# Reshaping a minibinder for replication initiator protein A

How can a small helical protein grip a surface that mixes oily side chains with charges and exposed backbone? Burying nonpolar surface generally favors association, but any polar group cut off from water needs a new partner. This is the problem posed by a largely helical site on replication initiator protein A from Mycobacterium marinum.

Target sequence: MTEPDFVVPMAFFKEDKYKDLNHTSLLLYGVLVELHKHAIKINQLDETGTPYILCTNKTLSNFLGVSNEKFVKCKRELTEVGLLSQVRQGLSKPNKLYLTLIETECQKV

Starting binder, 67 residues in three helices: EESAEKNFEEFVRSLSKDKKKIEKALKAHRKLMKVQNESDDNEEDLKEAFEAAAELLKIIKEILEEQ

Co-folded model of the target and the binder:
Amino acid sequence: MTEPDFVVPMAFFKEDKYKDLNHTSLLLYGVLVELHKHAIKINQLDETGTPYILCTNKTLSNFLGVSNEKFVKCKRELTEVGLLSQVRQGLSKPNKLYLTLIETECQKV
Amino acid sequence: EESAEKNFEEFVRSLSKDKKKIEKALKAHRKLMKVQNESDDNEEDLKEAFEAAAELLKIIKEILEEQ
Repeated sequence: MTEPDFVVPMAFFKEDKYKDLNHTSLLLYGVLVELHKHAIKINQLDETGTPYILCTNKTLSNFLGVSNEKFVKCKRELTEVGLLSQVRQGLSKPNKLYLTLIETECQKV
Repeated sequence: EESAEKNFEEFVRSLSKDKKKIEKALKAHRKLMKVQNESDDNEEDLKEAFEAAAELLKIIKEILEEQ
């Protein structure tokens, strides 16, 4: 597997629904894409065979250097535009994060 | 208030005992924080932030593969 270009999807600049996303939300999406690829690589799949990310709010917020409040807002922004969903696993387990990949035309601007 | 940099250091040290990989991860994280603070909403700045995050994630994945 070649190292992929970690590119900004063209849709972020062209589609109106993505144009107002916070910069940190766009960065969060990019981080989640890489975690999604990792989940596929290690066969981290739910009951239906769908890959998911298992990562705490604290880990991701510290990775991005933002407060937990800002991080939650970023997750909500991505959820509202259809790029992220999450499933609660109960009180003792972290949520599963499901990423929707944007088809990238990549690198062409 | 807890700094994101110190919290990230604590996280990385919980994952690895390899001092070189820890330092590499901390340096990459500091770069990401700097790029994130200086970024505008344009393609070039977003690409720079994505590249910094990808570099950090590559280091984290290497650490996880040690286990």

All structures and changes in binding here come from computation, with none measured. Mutations are always in the binder, and each variant is compared with the baseline, the best design so far.

## 1. What does E43D/F50L do in helix 3?

Prediction: Binding is weaker, and the baseline stands. The binder's F50 covers a nonpolar patch of target F6, V8, L26, L27 and G30, while its E43 leans on target F13. The variant has no reliable placement. Both replacements are smaller and may cover less, but their effects cannot be separated.

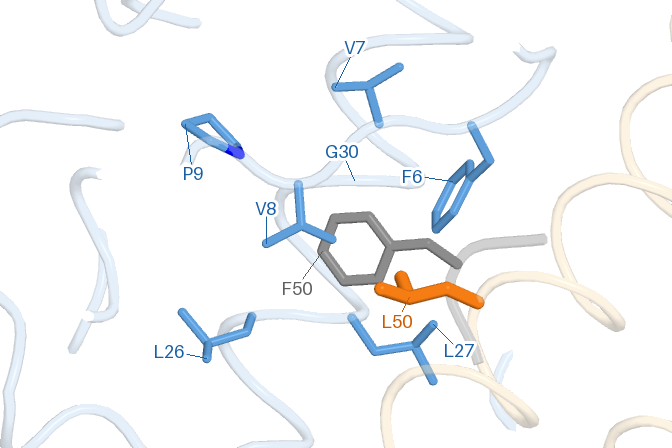
F50L near target F6, L26 and L27, with the old side chain gray, the new one orange and target residues blue. In every panel, a dashed line is a polar contact in that particular model; a bond that most other predictions lack is treated as absent in the text.

## 2. How does A4I fare in helix 1?

Prediction: Affinity rises, and A4I enters the baseline. Alanine meets only target G65, whereas isoleucine also reaches N62 and V66. The added nonpolar surface probably outweighs the binder's loss of contact between its M33 and target L64 and G65.

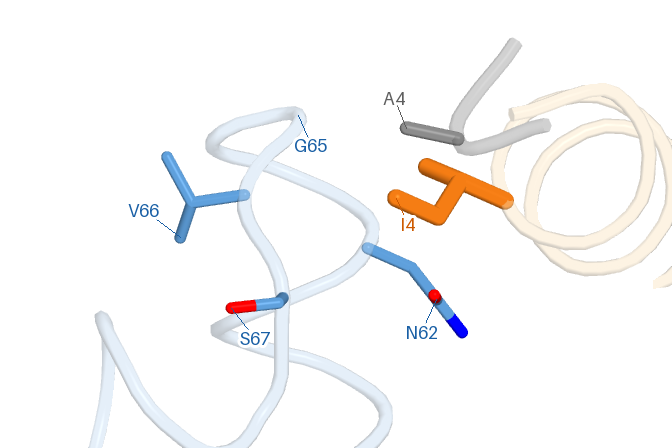
A4I beside target N62, G65 and V66.

## 3. What follows from N7D/E43D/L46E?

Prediction: Binding is much weaker, so the variant is dropped. In the baseline, binder N7 grazes target K58 and N62, E43 has no lasting contact, and L46 rests against target F13 and H23. No dependable pose emerges. Placing a charge at the nonpolar position 46 is one plausible cost.

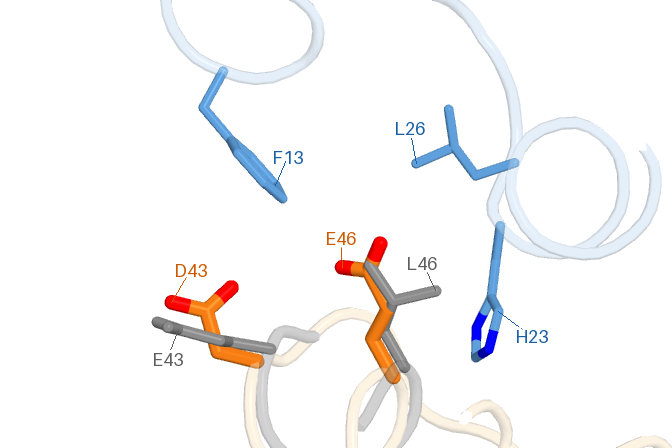
L46E and E43D overlaid on the earlier pose, near target F13, H23 and L26.

## 4. How does I4N/F50V compare?

Prediction: The pair is harmful and is not kept. The binder's new N4 hydrogen-bonds to target N62 and the V66 backbone, but V50 reaches only target F6 and V8, giving up L26 and L27. The new polar bonds may not repay the lost nonpolar cover.

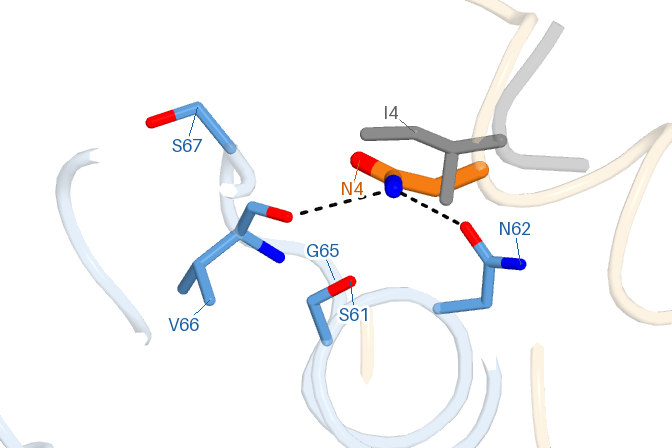
I4N near target N62, G65 and V66.

## 5. What comes of N7E/A54G?

Prediction: Binding is stronger, and both mutations are carried forward. Where asparagine only brushed the target, binder E7 forms a salt bridge with target K58 and a hydrogen bond to N62. Position 54 stays at the fringe of target F6. The charge pair is the likelier explanation, though it is not tested alone.

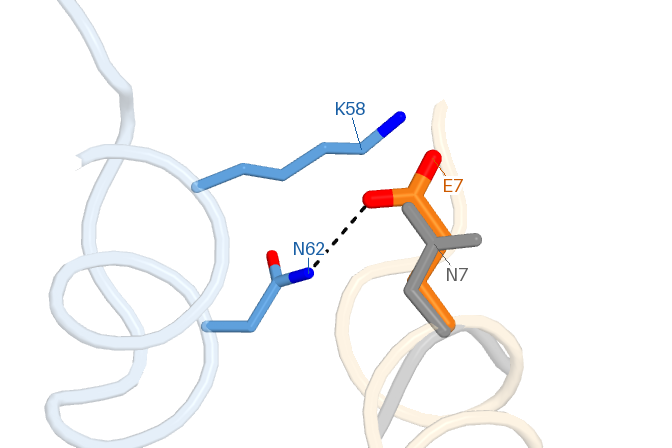
N7E with target K58 and N62.

## 6. What does I4V/A49L/F50V bring?

Prediction: Affinity falls sharply, leaving the baseline in place. The variant trims binder I4, at target N62, G65 and V66, and F50, on the nonpolar patch. It also enlarges A49, which skims target L27. With no trustworthy pose, lost cover and crowding both remain possible.

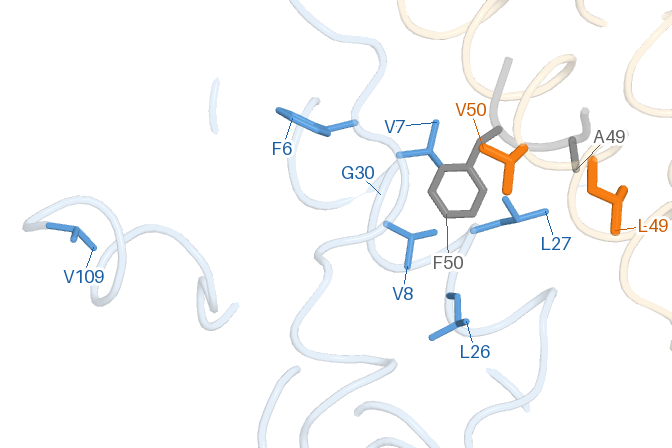
F50V and A49L near target F6, V8, L26 and L27.

## 7. What happens with D41L/A53L/L56I?

Prediction: This combination is very harmful and is set aside. Binder position 41, in a loop, loses target H23, while position 53 trades target F6 for L27 and V31. Binder I56 still meets target F63, but binder H29 and L32 lose that ring, even as F11 gains it. The larger residue at 53 may disturb how the helices sit.

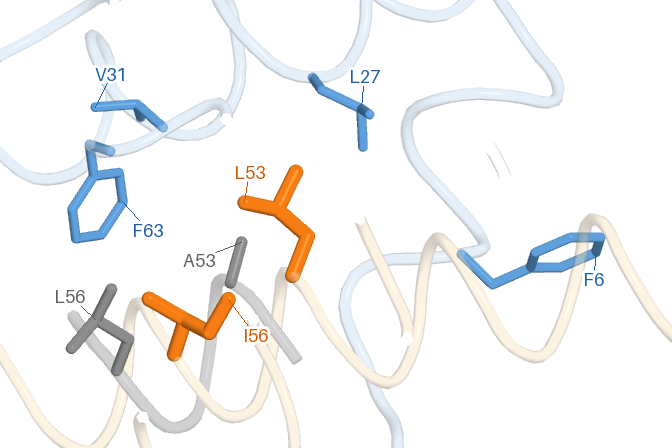
A53L and L56I with target F6, L27, V31 and F63.

## 8. How does I4V/F8W/L46N/K61R turn out?

Prediction: Binding is far weaker, and nothing is retained. Besides shortening I4, the variant alters binder F8 against target F63, L46 against target H23, and K61, which pairs with target E34. Its placement is uncertain, so contacts cannot identify the cause.

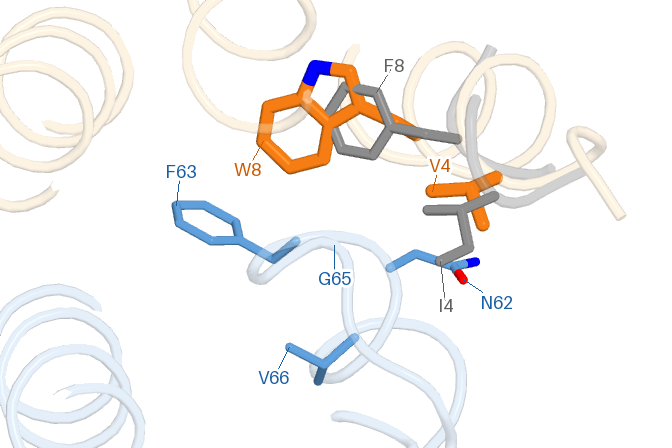
I4V and F8W near target N62, F63, G65 and V66.

## 9. What is the effect of Q36R/E43D/L46V/L56I?

Prediction: Affinity drops steeply, and the baseline holds. Binder Q36, in helix 2, hydrogen-bonds to the backbone of target L64, a geometry that the longer arginine may not reproduce. Binder L46 and L56, against target H23 and F63, become beta-branched, which helices generally tolerate less well. Without a credible pose, these remain guesses.

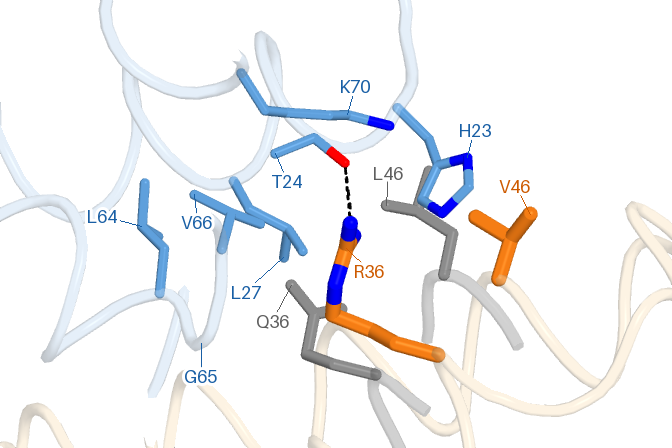
Q36R and L46V near target H23, L27 and L64.

## 10. Where does L32H/I60F/K61R lead?

Prediction: The trio is helpful and joins the baseline. Binder H32 gives up leucine's contact with target F63, meeting L27 and hydrogen-bonding to the L64 backbone instead. Binder F60 reaches target E34, L35 and F63, where isoleucine had no stable contact. Binder R61 keeps the salt bridge to target E34 and adds one to D5, despite the positive K37 nearby.

The pose shifts, and binder I4 leaves target G65 and V66. Any of the three mutations could contribute to the gain.

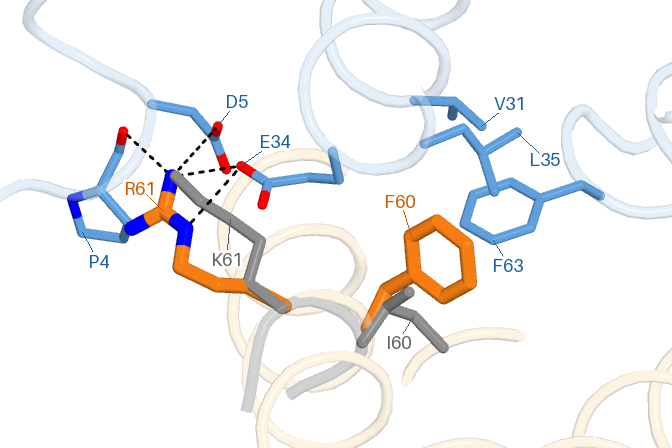
K61R and I60F near target D5, E34, L35 and F63, with the old binder overlaid on the new pose.

## 11. What does A49F/R61M change?

Prediction: Binding weakens greatly, so neither mutation stays. Methionine cannot form the salt bridges that binder R61 makes with target D5 and E34. Phenylalanine adds bulk where binder A49 just reaches target H23. Either might explain why no pose is well supported.

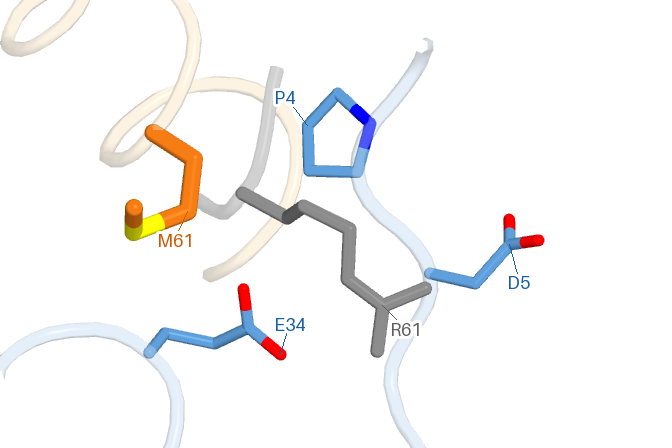
R61M near target D5 and E34.

## 12. And L64F/E65D, late in helix 3?

Prediction: The variant is strongly harmful and is discarded. Binder F64 touches the same target residues as leucine did: E34, L35 and H38. Position 65 loses its backbone hydrogen bond with target K41. These modest contact changes do not readily explain so large a decline.

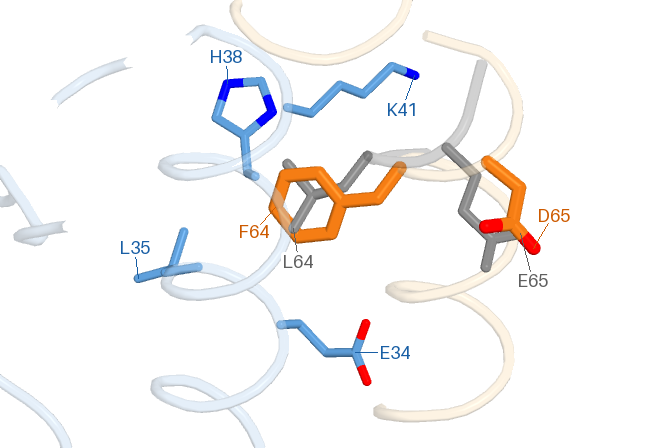
L64F and E65D with target E34, L35, H38 and K41.

## 13. How does F50I/G54K/L64I perform?

Prediction: Affinity is about unchanged, and the baseline is kept. Binder I50 retains target H23 but loses F13 and L26, while binder K54 and L57 pick up target F6. Binder I64 lets go of target L35 and gains a backbone hydrogen bond with K41. Gains may offset losses, so the ring at 50 appears dispensable in this setting.

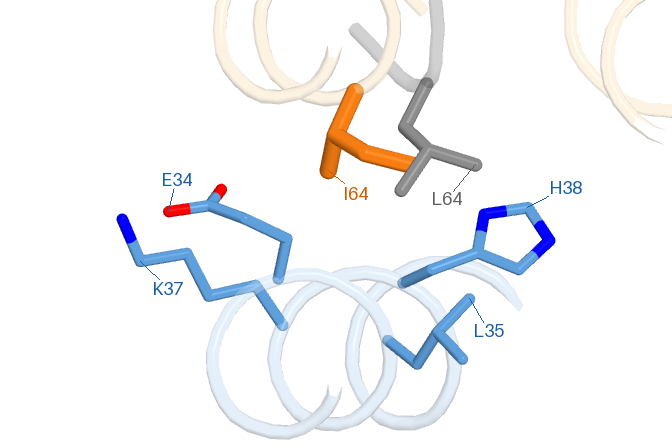
L64I beside target E34, L35 and H38.

## 14. What results from F11V/F50G/A53Q/F60Q?

Prediction: Binding is much weaker, and the variant is passed over. The binder adopts a different pose, with position 11 moving from target T59 and F63 to L35 and H38. Its positions 50, 53 and 60 keep no lasting target contact. Removing three aromatic rings probably strips away much of the nonpolar fit.

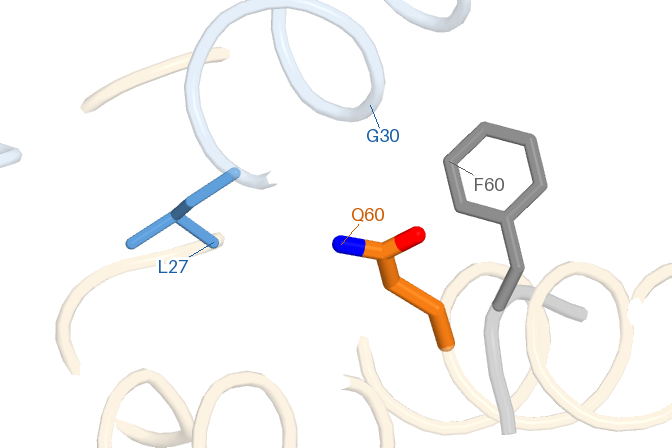
F60Q near target L27 and G30, with the old binder overlaid on the new pose.

## 15. What about I4A/F11T/L56V/R61N?

Prediction: Affinity falls a long way, so the baseline continues. Every replacement is smaller: binder I4 at target N62, F11 and L56 at target F63, and R61 at target D5 and E34. No convincing pose forms, plausibly because nonpolar cover and charge pairing are reduced together.

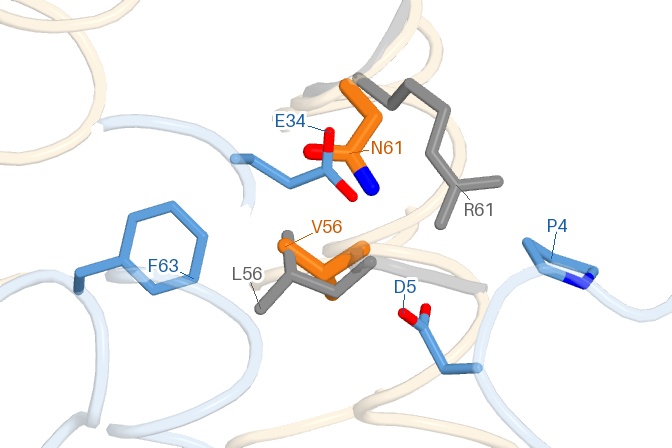
R61N and L56V overlaid on the earlier pose, near target D5, E34 and F63.

## 16. What does F11I/F50W/L64F/Q67A produce?

Prediction: These mutations are very harmful together, and none is adopted. Binder F11 loses its ring beside target F63, F50 grows beside target F13, H23 and L26, and both L64 and Q67 change beside target H38. The pose is unresolved, leaving the cause open.

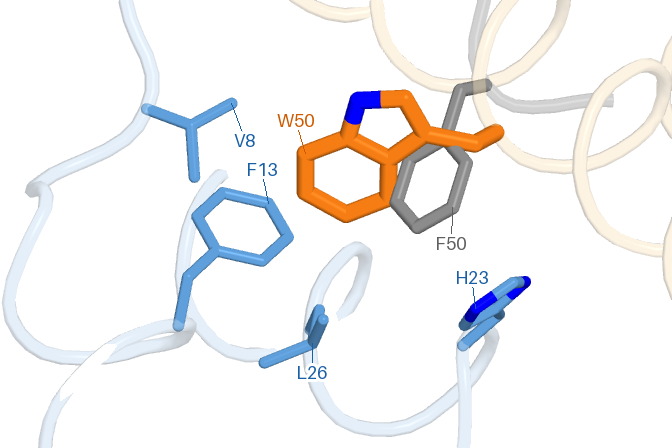
F50W near target F13, H23 and L26.

## 17. How does E1S/K24R/E51R/A53G fare?

Prediction: Binding is stronger, and all four mutations enter the baseline. Binder positions 1, 24 and 51 make no sustained target contact before or after, and G53 touches target L27 more lightly than alanine did. The contacts do not explain the gain, though extra room at 53 or a more positive binder might matter.

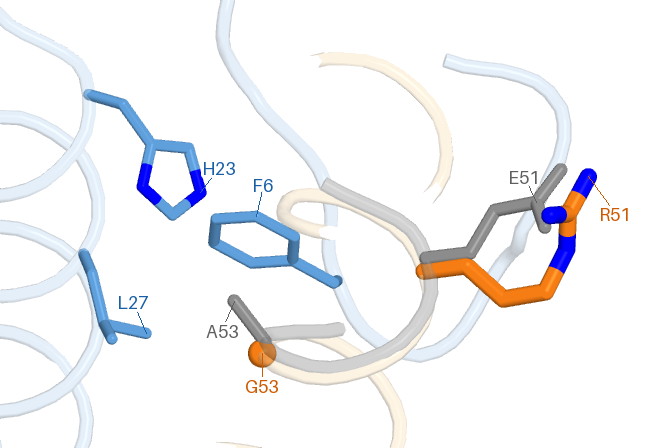
E51R and A53G near target F6, H23 and L27.

## What does this target want from a binder?

The best design carries E1S/A4I/N7E/K24R/L32H/E51R/A53G/A54G/I60F/K61R. Its predicted binding is far stronger than that of the starting binder, and its interface is modelled with confidence.

Final sequence: SESIEKEFEEFVRSLSKDKKKIERALKAHRKHMKVQNESDDNEEDLKEAFRAGGELLKIFREILEEQ

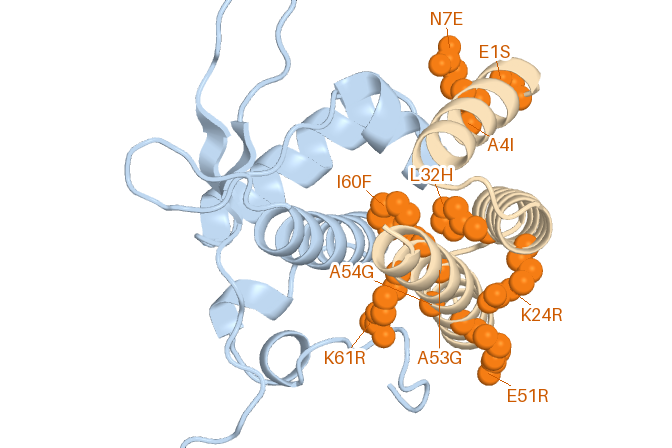
The final complex, with the target pale blue, the binder pale orange and side chains that differ from the start as orange spheres.

The predictions favor a nonpolar core, with binder F8, F11, L56 and F60 surrounding target F63. Binder L57 covers target L27, G30 and V31, and F50 covers target F6, H23 and L26. Isoleucine is preferred to alanine at binder position 4, the only mutation tested alone.

Around this core, they favor matched polar groups. An acid at binder position 7 pairs with target K58, and arginine at 61 pairs with target E34. Binder H29, H32 and Q36 offer hydrogen bonds to the target backbone from N62 to G65.

The models disfavor variants that enlarge binder positions 49 or 53, replace L46, put phenylalanine at 64, remove the charge at 61 or strip several aromatic rings at once. Each of these cautions comes from combined mutations, so it applies most firmly to the combinations tried.